Interviewer: The target comes from a Cylindrospermopsis protein containing a ribulose bisphosphate carboxylase small subunit domain. Its sequence is: MVGIHQFPTDSLPKYGLLHLYPVFGQNSPPLSLVTLDTQEKIRQVLSQGYKITVEYVDKRRFSMGSWQTCGNLHISDYAQAVFALESCLLEHAGEYVRLVVIDPKLKRRVIETIIQRP

The starting nanobody, numbered sequentially along its chain, is: QVQLQESGGGLVQAGGSLRLSCAGSGRSISSYVMAWFRQAPGKEREFVSSITSSGSRTVYRDSVKGRFTIARDNAANAVYLQMNSLKPEDTAVYYCAANRPGKNVAYWGQGTQVTVSS

In silico complex, binder last:
């Protein structure tokens, strides 16, 4: 299971016979919930003037698109965005969590990237 | 409104220990995810550790795992960061933060300086 920080881009064509099991260290606690790659993406979009909203949804409501907000809307501060994502991942383990990038001039959601799947 | 005040920072030699405290006031922090962030001069504020509202789950940045321990005492309306085996690279202003996912408000303290001399 890939619960860490994979943007849904063409890096996802998963080959299905891949038996790369998720590596459990037995009783290994998780590292930081927000990977370095995700931190860098947050930094990049914020430095370009975009804003971030973090959203979550449970498995039942995912098909209905009933995402809910974690934390402040339209976050512009790096540490605040990281904290919103981290606290959402911590509180909503086993649910979908996504990062939403907003262009404030166009008032549009320009990227929606799932960070965590059940 | 929640106000957060950090204390316990100071100057310590490498290998030493400090315990930071974060006192909440104005409102109970018991329903909040609590976290510590830190900021070194010229760098962005980075995640250090977090703890769920119940205290049942904790997360650490990789570089502090095994050395730092976050704990909360909801009856005292406080959060702590025990820092052992301190290194010069731990030198930073440490900030306490509170977030309740599903609400649009996060709170930050003013910070306490930790300086680790080599």
């Amino acid at each position: 299971m890939v619960g860490i920080h994979q943007f849904p881009t063409d890096s996802l064509p998963k080959y299905g016979l891949l038996h790369l099991y998720p590596v459990f260290g037995q009783n290994s606690p998780p590292l930081s919930l927000v990977t370095l790659d995700t931190q860098e993406k947050i930094r990049q979009v914020l430095s370009q003037g975009y804003k971030i909203t973090v959203e979550y949804v449970d498995k039942r409501r995912f098909s209905m698109g009933s995402w809910q907000t974690c934390g402040n809307l339209h976050i512009s501060d790096y540490a605040q965005a990281v904290f919103a994502l981290e606290s959402c991942l911590l509180e909503h383990a086993g649910e979908y969590v996504r990062l939403v990038v907003i262009d404030p001039k166009l008032k549009r959601r320009v990227i929606e990237t799932i960070i965590q799947r059940p | 409104q929640v106000q957060l005040q950090e204390s316990g920072g100071g100057l310590v030699q490498a290998g030493g220990s400090l315990r930071l405290s974060c006192a909440g006031s104005g409102r109970s922090i018991s329903s909040y995810v609590m976290a510590w962030f830190r900021q070194a001069p010229g760098k962005e504020r980075e995640f250090v550790s977090s703890i769920t509202s119940s205290g049942s789950r904790t997360v650490y940045r990789d570089s502090v795992k095994g050395r730092f321990t976050i704990a909360r005492d909801n009856a005292a309306n406080a959060v702590y960061l025990q820092m052992n085996s301190l290194k010069p690279e731990d030198t930073a202003v440490y900030y306490c933060a509170a977030n309740r996912p599903g609400k649009n408000v996060a709170y930050w303290g003013q910070g306490t300086q930790v300086t680790v001399s080599s």

Where do they meet?

Designer: Mainly along a target helix bearing Ala79, Phe83, Glu86, Ser87, Leu90 and Glu91. The binder's CDR3 also reaches a target loop around Gly71 and Asn72. All structures and outcomes here are computed, with no experimental confirmation. Each trial is compared with the template, the best design so far.

Interviewer: The first trial changes the binder's alanine 35 to valine, serine 50 to alanine and asparagine 99 to histidine. What do those residues touch?

Designer: Ala35 in CDR1 and Asn99 in CDR3 rest against target Phe83. Asn99 also hydrogen-bonds to target Ser87, and Ser50 in CDR2 to target Glu86. The combination is predicted to be strongly deleterious. No reliable pose emerges, and the three effects cannot be separated.

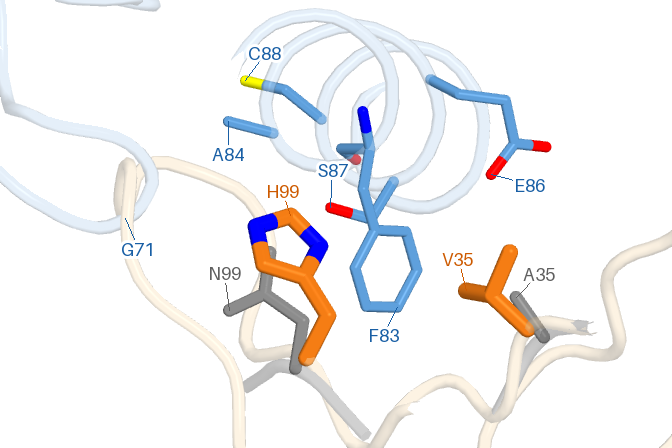
Asparagine 99 to histidine and alanine 35 to valine, overlaid on the template's pose near target Phe83 and Ser87, with old side chains gray, new ones orange and target residues blue. The close-ups each come from a single predicted structure, whose polar contacts are dashed; the text counts only contacts that most of the models share.

Interviewer: What about glycine 102 to asparagine?

Designer: This CDR3 glycine only brushes target residues 69 to 71. The substitution is predicted to be neutral. Asn102 hydrogen-bonds to target Tyr56 and His92, but those bonds may merely repay the cost of taking an amide out of water.

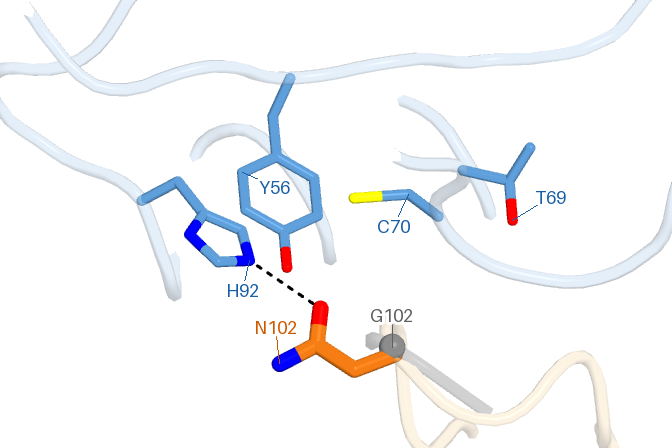
Glycine 102 to asparagine, with target Tyr56 and His92.

Interviewer: And asparagine 99 to aspartate?

Designer: Asn99 lies against target Phe83 and bonds to Ser87. Aspartate is expected to hurt badly, and leaves no dependable pose. It has a similar shape, but cannot donate a hydrogen bond and brings negative charge toward an already acidic helix. Either could matter.

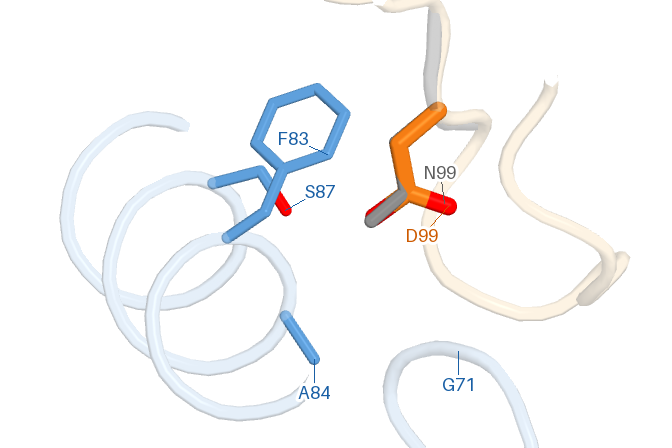
Asparagine 99 to aspartate, overlaid on the template's pose near target Phe83 and Ser87.

Interviewer: Suppose we combine asparagine 99 to arginine, proline 101 to leucine and glycine 102 to serine?

Designer: Besides the contacts of Asn99 and Gly102, that involves Pro101, which sits against target Ser87 and Glu91. The variant underperforms in silico, with an uncertain pose. All three side chains grow, so crowding is plausible, though no single one can be blamed.

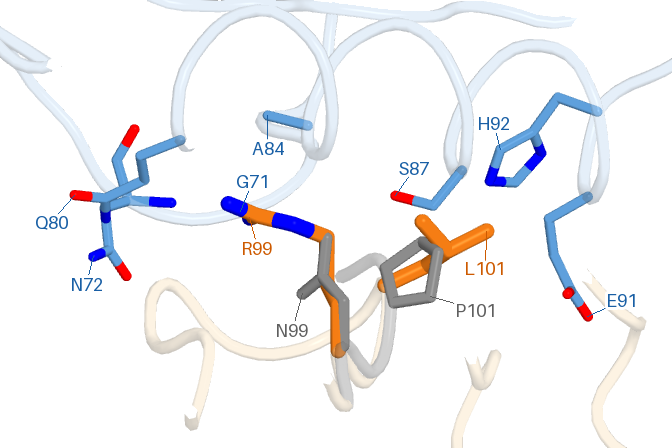
Asparagine 99 to arginine and proline 101 to leucine, overlaid on the template's pose near target Ser87 and Glu91.

Interviewer: How about serine 53 to arginine, arginine 57 to tyrosine and proline 101 to arginine?

Designer: In CDR2, Ser53 grazes target Glu91, while Arg57 leans on target Leu90 and bonds to its backbone. Pro101 also meets Glu91. The set is predicted to diminish binding sharply, and has no trustworthy pose. Adding positive charges near a glutamate may not make up for the extra bulk or the loss of Arg57.

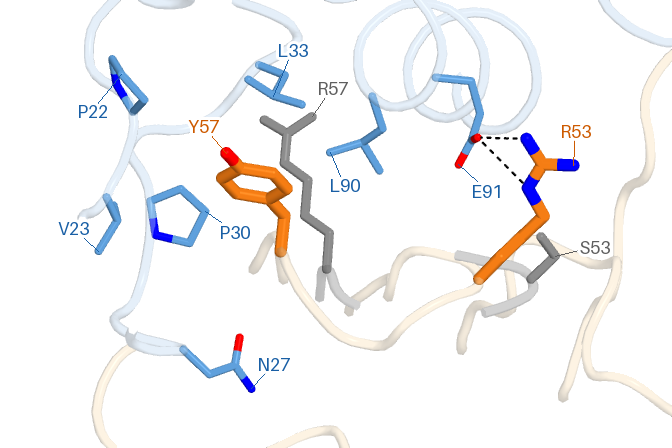
Arginine 57 to tyrosine and serine 53 to arginine, with target Leu90 and Glu91.

Interviewer: What does serine 50 to arginine do?

Designer: Ser50 hydrogen-bonds to target Glu86. With arginine, the binder is predicted to bind far more weakly. A salt bridge is conceivable, but no convincing complex forms, probably because the long side chain lacks room.

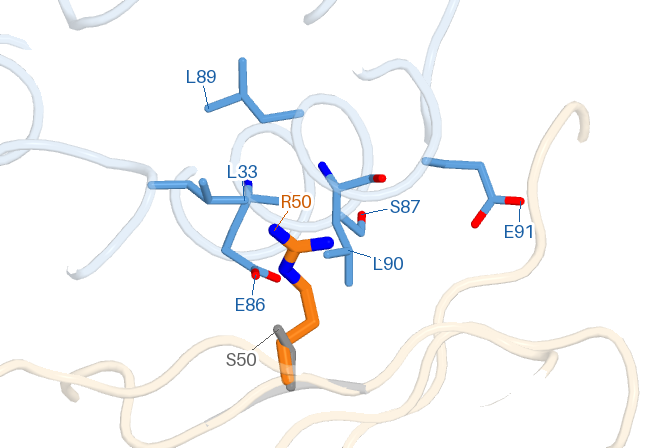
Serine 50 to arginine, overlaid on the template's pose near target Glu86 and Leu90.

Interviewer: Next come isoleucine 51 to leucine, alanine 97 to isoleucine and asparagine 104 to leucine.

Designer: Ile51 in CDR2 hardly reaches target Leu90. In CDR3, Ala97 lies against target Phe83, and Asn104 skims Gly71 and Asn72. Together the substitutions are predicted to be highly deleterious, and the pose becomes unreliable. Isoleucine might crowd Phe83, but this trial cannot isolate it.

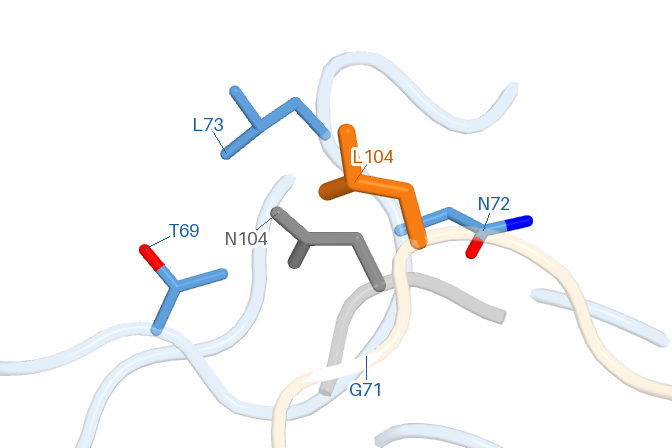
Asparagine 104 to leucine, overlaid on the template's pose near target Gly71, Asn72 and Leu73.

Interviewer: And serine 50 to proline?

Designer: This again replaces the hydroxyl that bonds to target Glu86. It is expected to hurt. No pose is well supported, and proline's rigid ring may distort the binder's strand here.

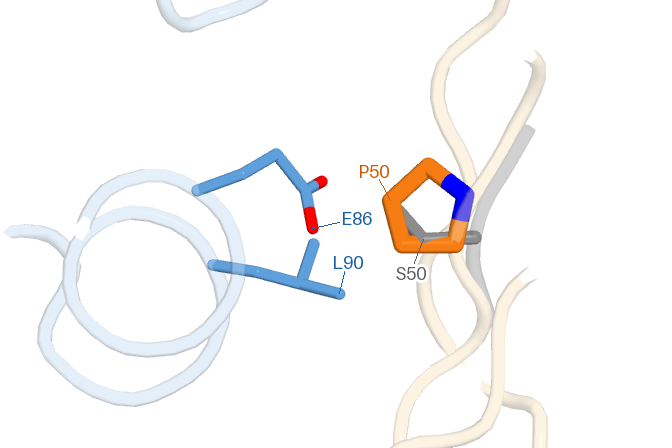
Serine 50 to proline, overlaid on the template's pose near target Glu86 and Leu90.

Interviewer: What happens with alanine 98 to valine?

Designer: Ala98, at the base of CDR3, makes only glancing contact with target Phe83. Valine underperforms by a wide margin in silico, without a settled pose. So slight a contact does not explain that; perhaps the branched side chain disturbs the loop's own packing.

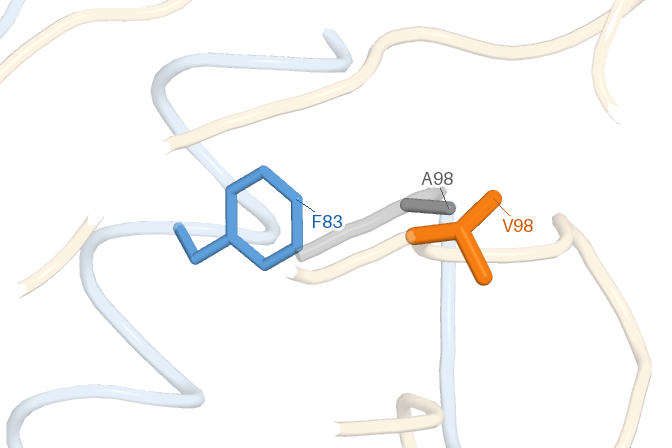
Alanine 98 to valine, with target Phe83.

Interviewer: What about asparagine 99 to serine?

Designer: The amide spans target Phe83 and Ser87. Serine is predicted to diminish binding, leaving the pose in doubt. It is polar and uncharged but shorter, which suggests reach matters too.

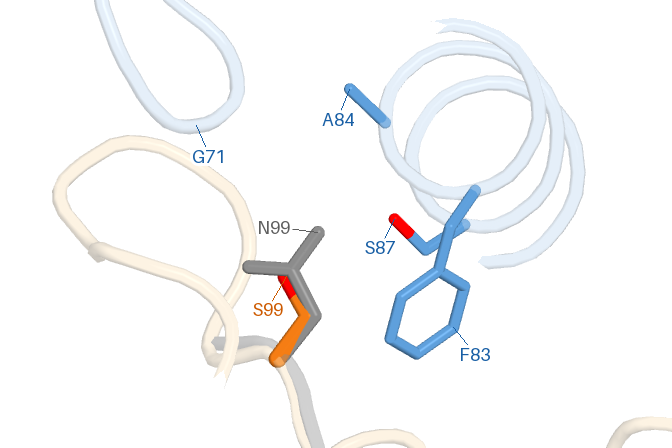
Asparagine 99 to serine, overlaid on the template's pose near target Phe83 and Ser87.

Interviewer: And valine 105 to leucine?

Designer: This CDR3 residue bonds to target Asn72 through its backbone. The prediction is neutral. Leu105 only grazes Asn72, so neither that bond nor the side chain seems decisive.

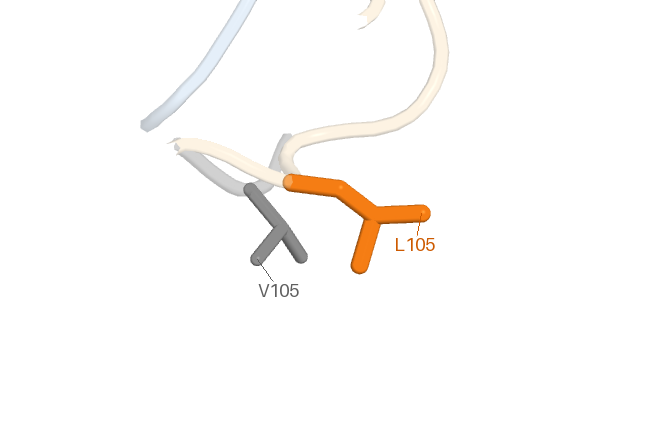
Valine 105 to leucine, with the old binder overlaid on the new pose and no target residue near enough to draw.

Interviewer: How does proline 101 to alanine fare?

Designer: The ring rests on target Ser87 and Glu91. Alanine performs about equally in silico. It makes only faint contact with target Glu91 and His92, so the ring appears dispensable.

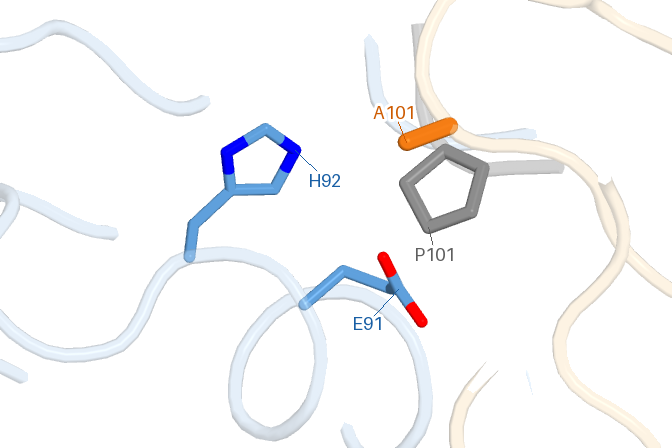
Proline 101 to alanine, with the old binder overlaid on the new pose near target Glu91 and His92.

Interviewer: What about asparagine 104 to lysine?

Designer: Asn104 sits at the fringe of target Gly71 and Asn72. Lysine is predicted to boost binding, and this design becomes the template. Lys104 lies against target Leu73, plausibly using its long hydrocarbon stem. Elsewhere, binder Ser53 gains a hydrogen bond to target Glu91, and framework Trp108 meets target Gln80.

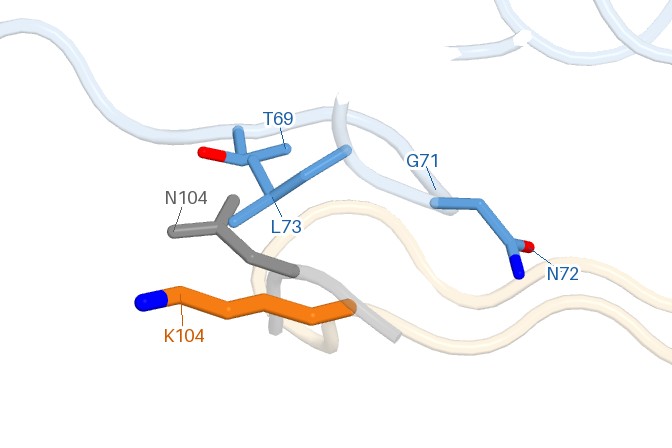
Asparagine 104 to lysine, with target Gly71, Asn72 and Leu73.

Interviewer: On that template, what does glycine 102 to serine do?

Designer: Gly102 now shares a backbone hydrogen bond with target Thr69. The variant is predicted to bind more weakly. Ser102 has no stable target contact, and although two backbone bonds appear elsewhere, binder Ser50, Ser53 and Lys103 lose hydrogen bonds. Serine may unsettle the loop without finding the partners asparagine finds on the earlier template.

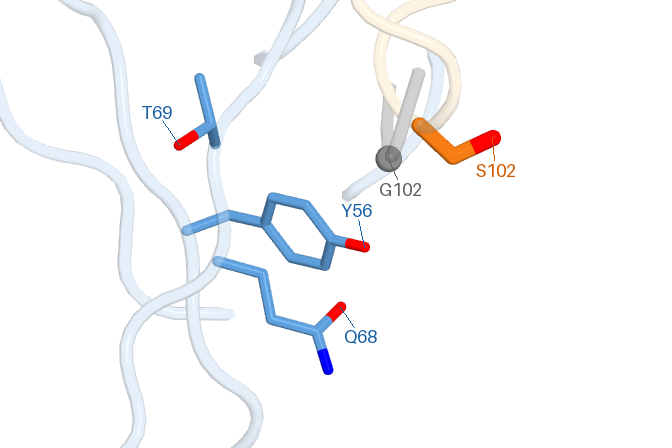
Glycine 102 to serine, with target Tyr56, Gln68 and Thr69.

Interviewer: And alanine 35 to valine by itself?

Designer: The alanine's methyl group touches target Phe83. Valine is predicted to be severely deleterious, with no credible pose. Two extra carbons are probably too much beside that ring, which could also account for the first trial.

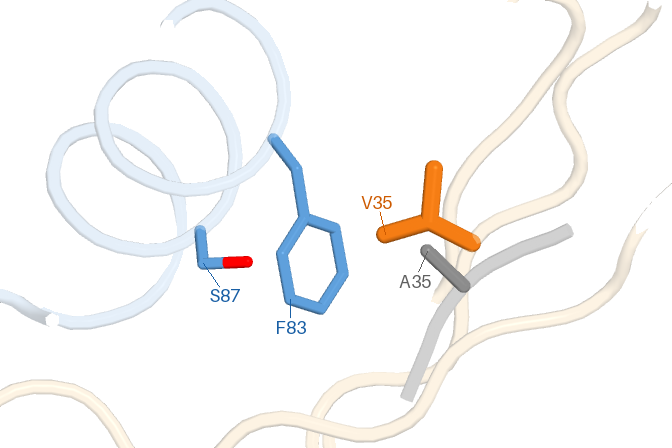
Alanine 35 to valine, with target Phe83 and Ser87.

Interviewer: Now take proline 101 to valine, lysine 103 to glutamate and lysine 104 to asparagine.

Designer: Pro101 here contacts target Cys70, Glu91 and His92. Lys103 bonds backbone to backbone with target Gly71, and Lys104 rests on Leu73. The net effect is predicted to be neutral, so the template stays. The pose shifts: Val101 meets target Cys70, Ser87 and Glu91, Glu103's backbone bonds to Asn72, and Asn104 hardly touches anything. Binder Asn99 gains a bond to Asn72 while Ser50 and Ser53 lose theirs, so gains and losses may cancel.

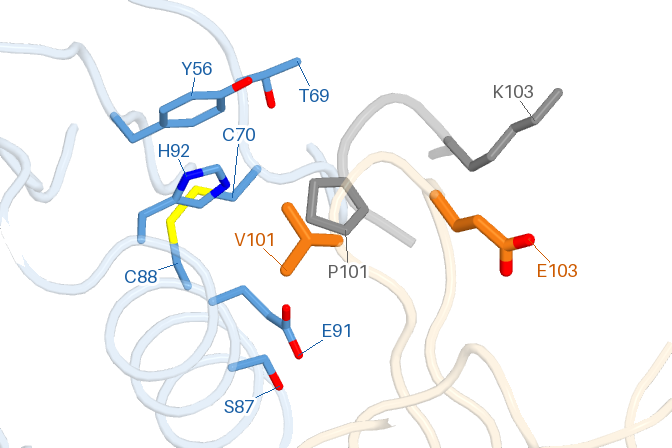
Proline 101 to valine and lysine 103 to glutamate, with target Cys70, Ser87 and Glu91.

Interviewer: What about serine 50 to glycine, proline 101 to valine and alanine 106 to glutamine?

Designer: Ser50 bonds to target Glu86, Pro101 has those same contacts, and the backbone of Ala106 in CDR3 bonds to target Asn72. This combination outperforms the template in silico and replaces it. Gly50 gives up the Glu86 bond, and Val101 fits against target Cys70, Ser87 and Glu91. Gln106 lies along target Gln80 and Phe83 and bonds to the Gln80 backbone. That extra coverage of the helix may help, but the credit cannot be divided.

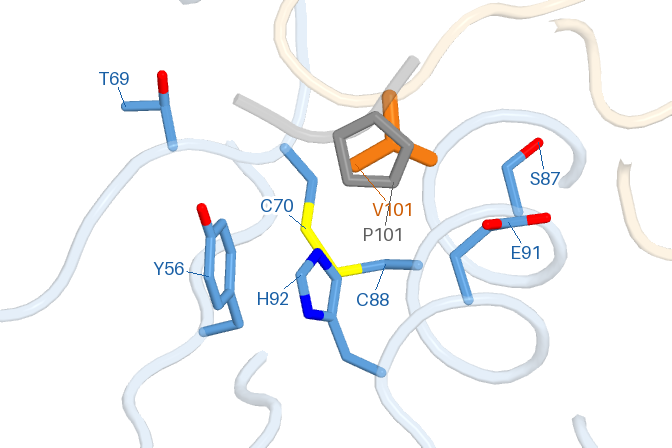
Proline 101 to valine, with target Cys70, Ser87 and Glu91.

Interviewer: And lysine 104 to asparagine, alone on this template?

Designer: Lys104 now lies against target Asn72 and bonds to it through the backbone. Restoring asparagine is predicted to be beneficial, giving a new template. Asn104 hydrogen-bonds to the backbones of target Asn72 and Leu73, while binder Asn99 and Lys103 gain bonds to Asn72. The altered loop apparently positions the amide better than the starting loop does, so the preferred residue depends on its neighbors.

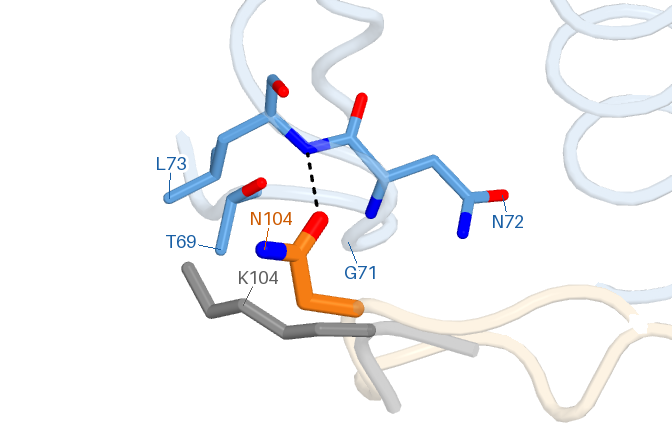
Lysine 104 to asparagine, with target Asn72 and Leu73.

Interviewer: What of alanine 97 to isoleucine, alanine 98 to asparagine and asparagine 99 to threonine?

Designer: Ala97 and Asn99 contact target Phe83, Ala98 grazes it, and Asn99 bonds to target Asn72 and Ser87. The trio is expected to hurt greatly, and yields no reliable pose. Crowding and loss of the amide are both plausible causes.

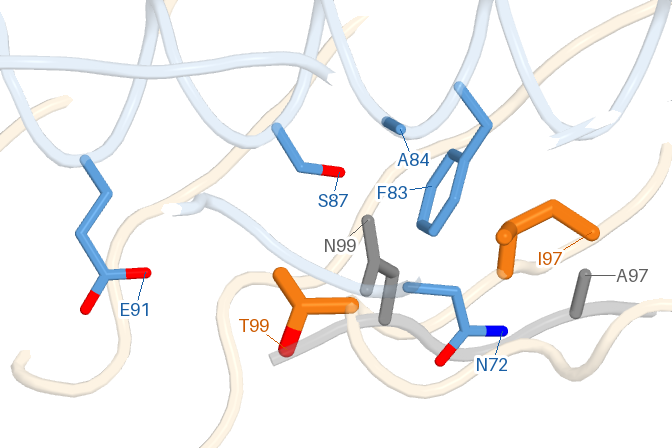
Asparagine 99 to threonine and alanine 97 to isoleucine, with target Asn72, Phe83 and Ser87.

Interviewer: Which design comes out best overall?

Designer: The template carrying serine 50 to glycine, proline 101 to valine and alanine 106 to glutamine, with Asn104 restored. It far outperforms the start in silico, with a confidently modelled interface. Its sequence is: QVQLQESGGGLVQAGGSLRLSCAGSGRSISSYVMAWFRQAPGKEREFVSGITSSGSRTVYRDSVKGRFTIARDNAANAVYLQMNSLKPEDTAVYYCAANRVGKNVQYWGQGTQVTVSS

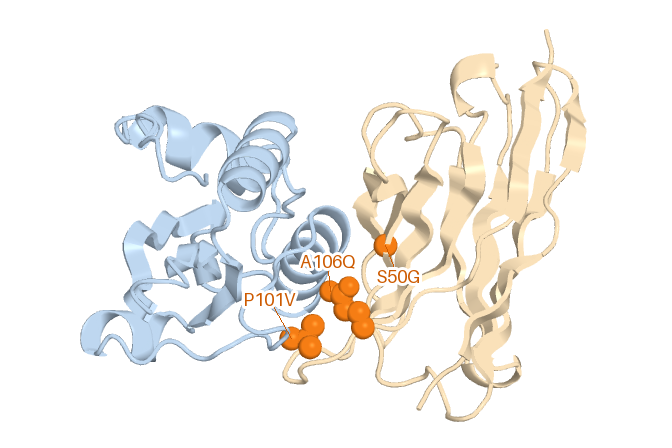
The final complex, with the target pale blue, the binder pale orange and side chains that differ from the start as orange spheres.

Interviewer: So what does this target want from a binder?

Designer: The predictions favor a close fit around target Phe83, with the binder's small Ala35 and Ala97 flanked by aromatic Phe37 and Trp108. They favor an uncharged amide at binder position 99, reaching target Ser87 and Asn72. Around the target's Asn72 loop they favor hydrogen bonds, from Asn104 and Gln106 and the CDR3 backbone. Binder Arg57 and Val59 cover target Leu90, Ser53 bonds to Glu91, and Glu44 forms a salt bridge with Arg43, though none of these is tested alone.

Binder position 50 suits a small residue and can do without its bond to Glu86. Position 101 accepts proline, alanine or valine. The predictions argue against valine at 35 or 98, arginine or proline at 50, serine at 102, and replacing Asn99.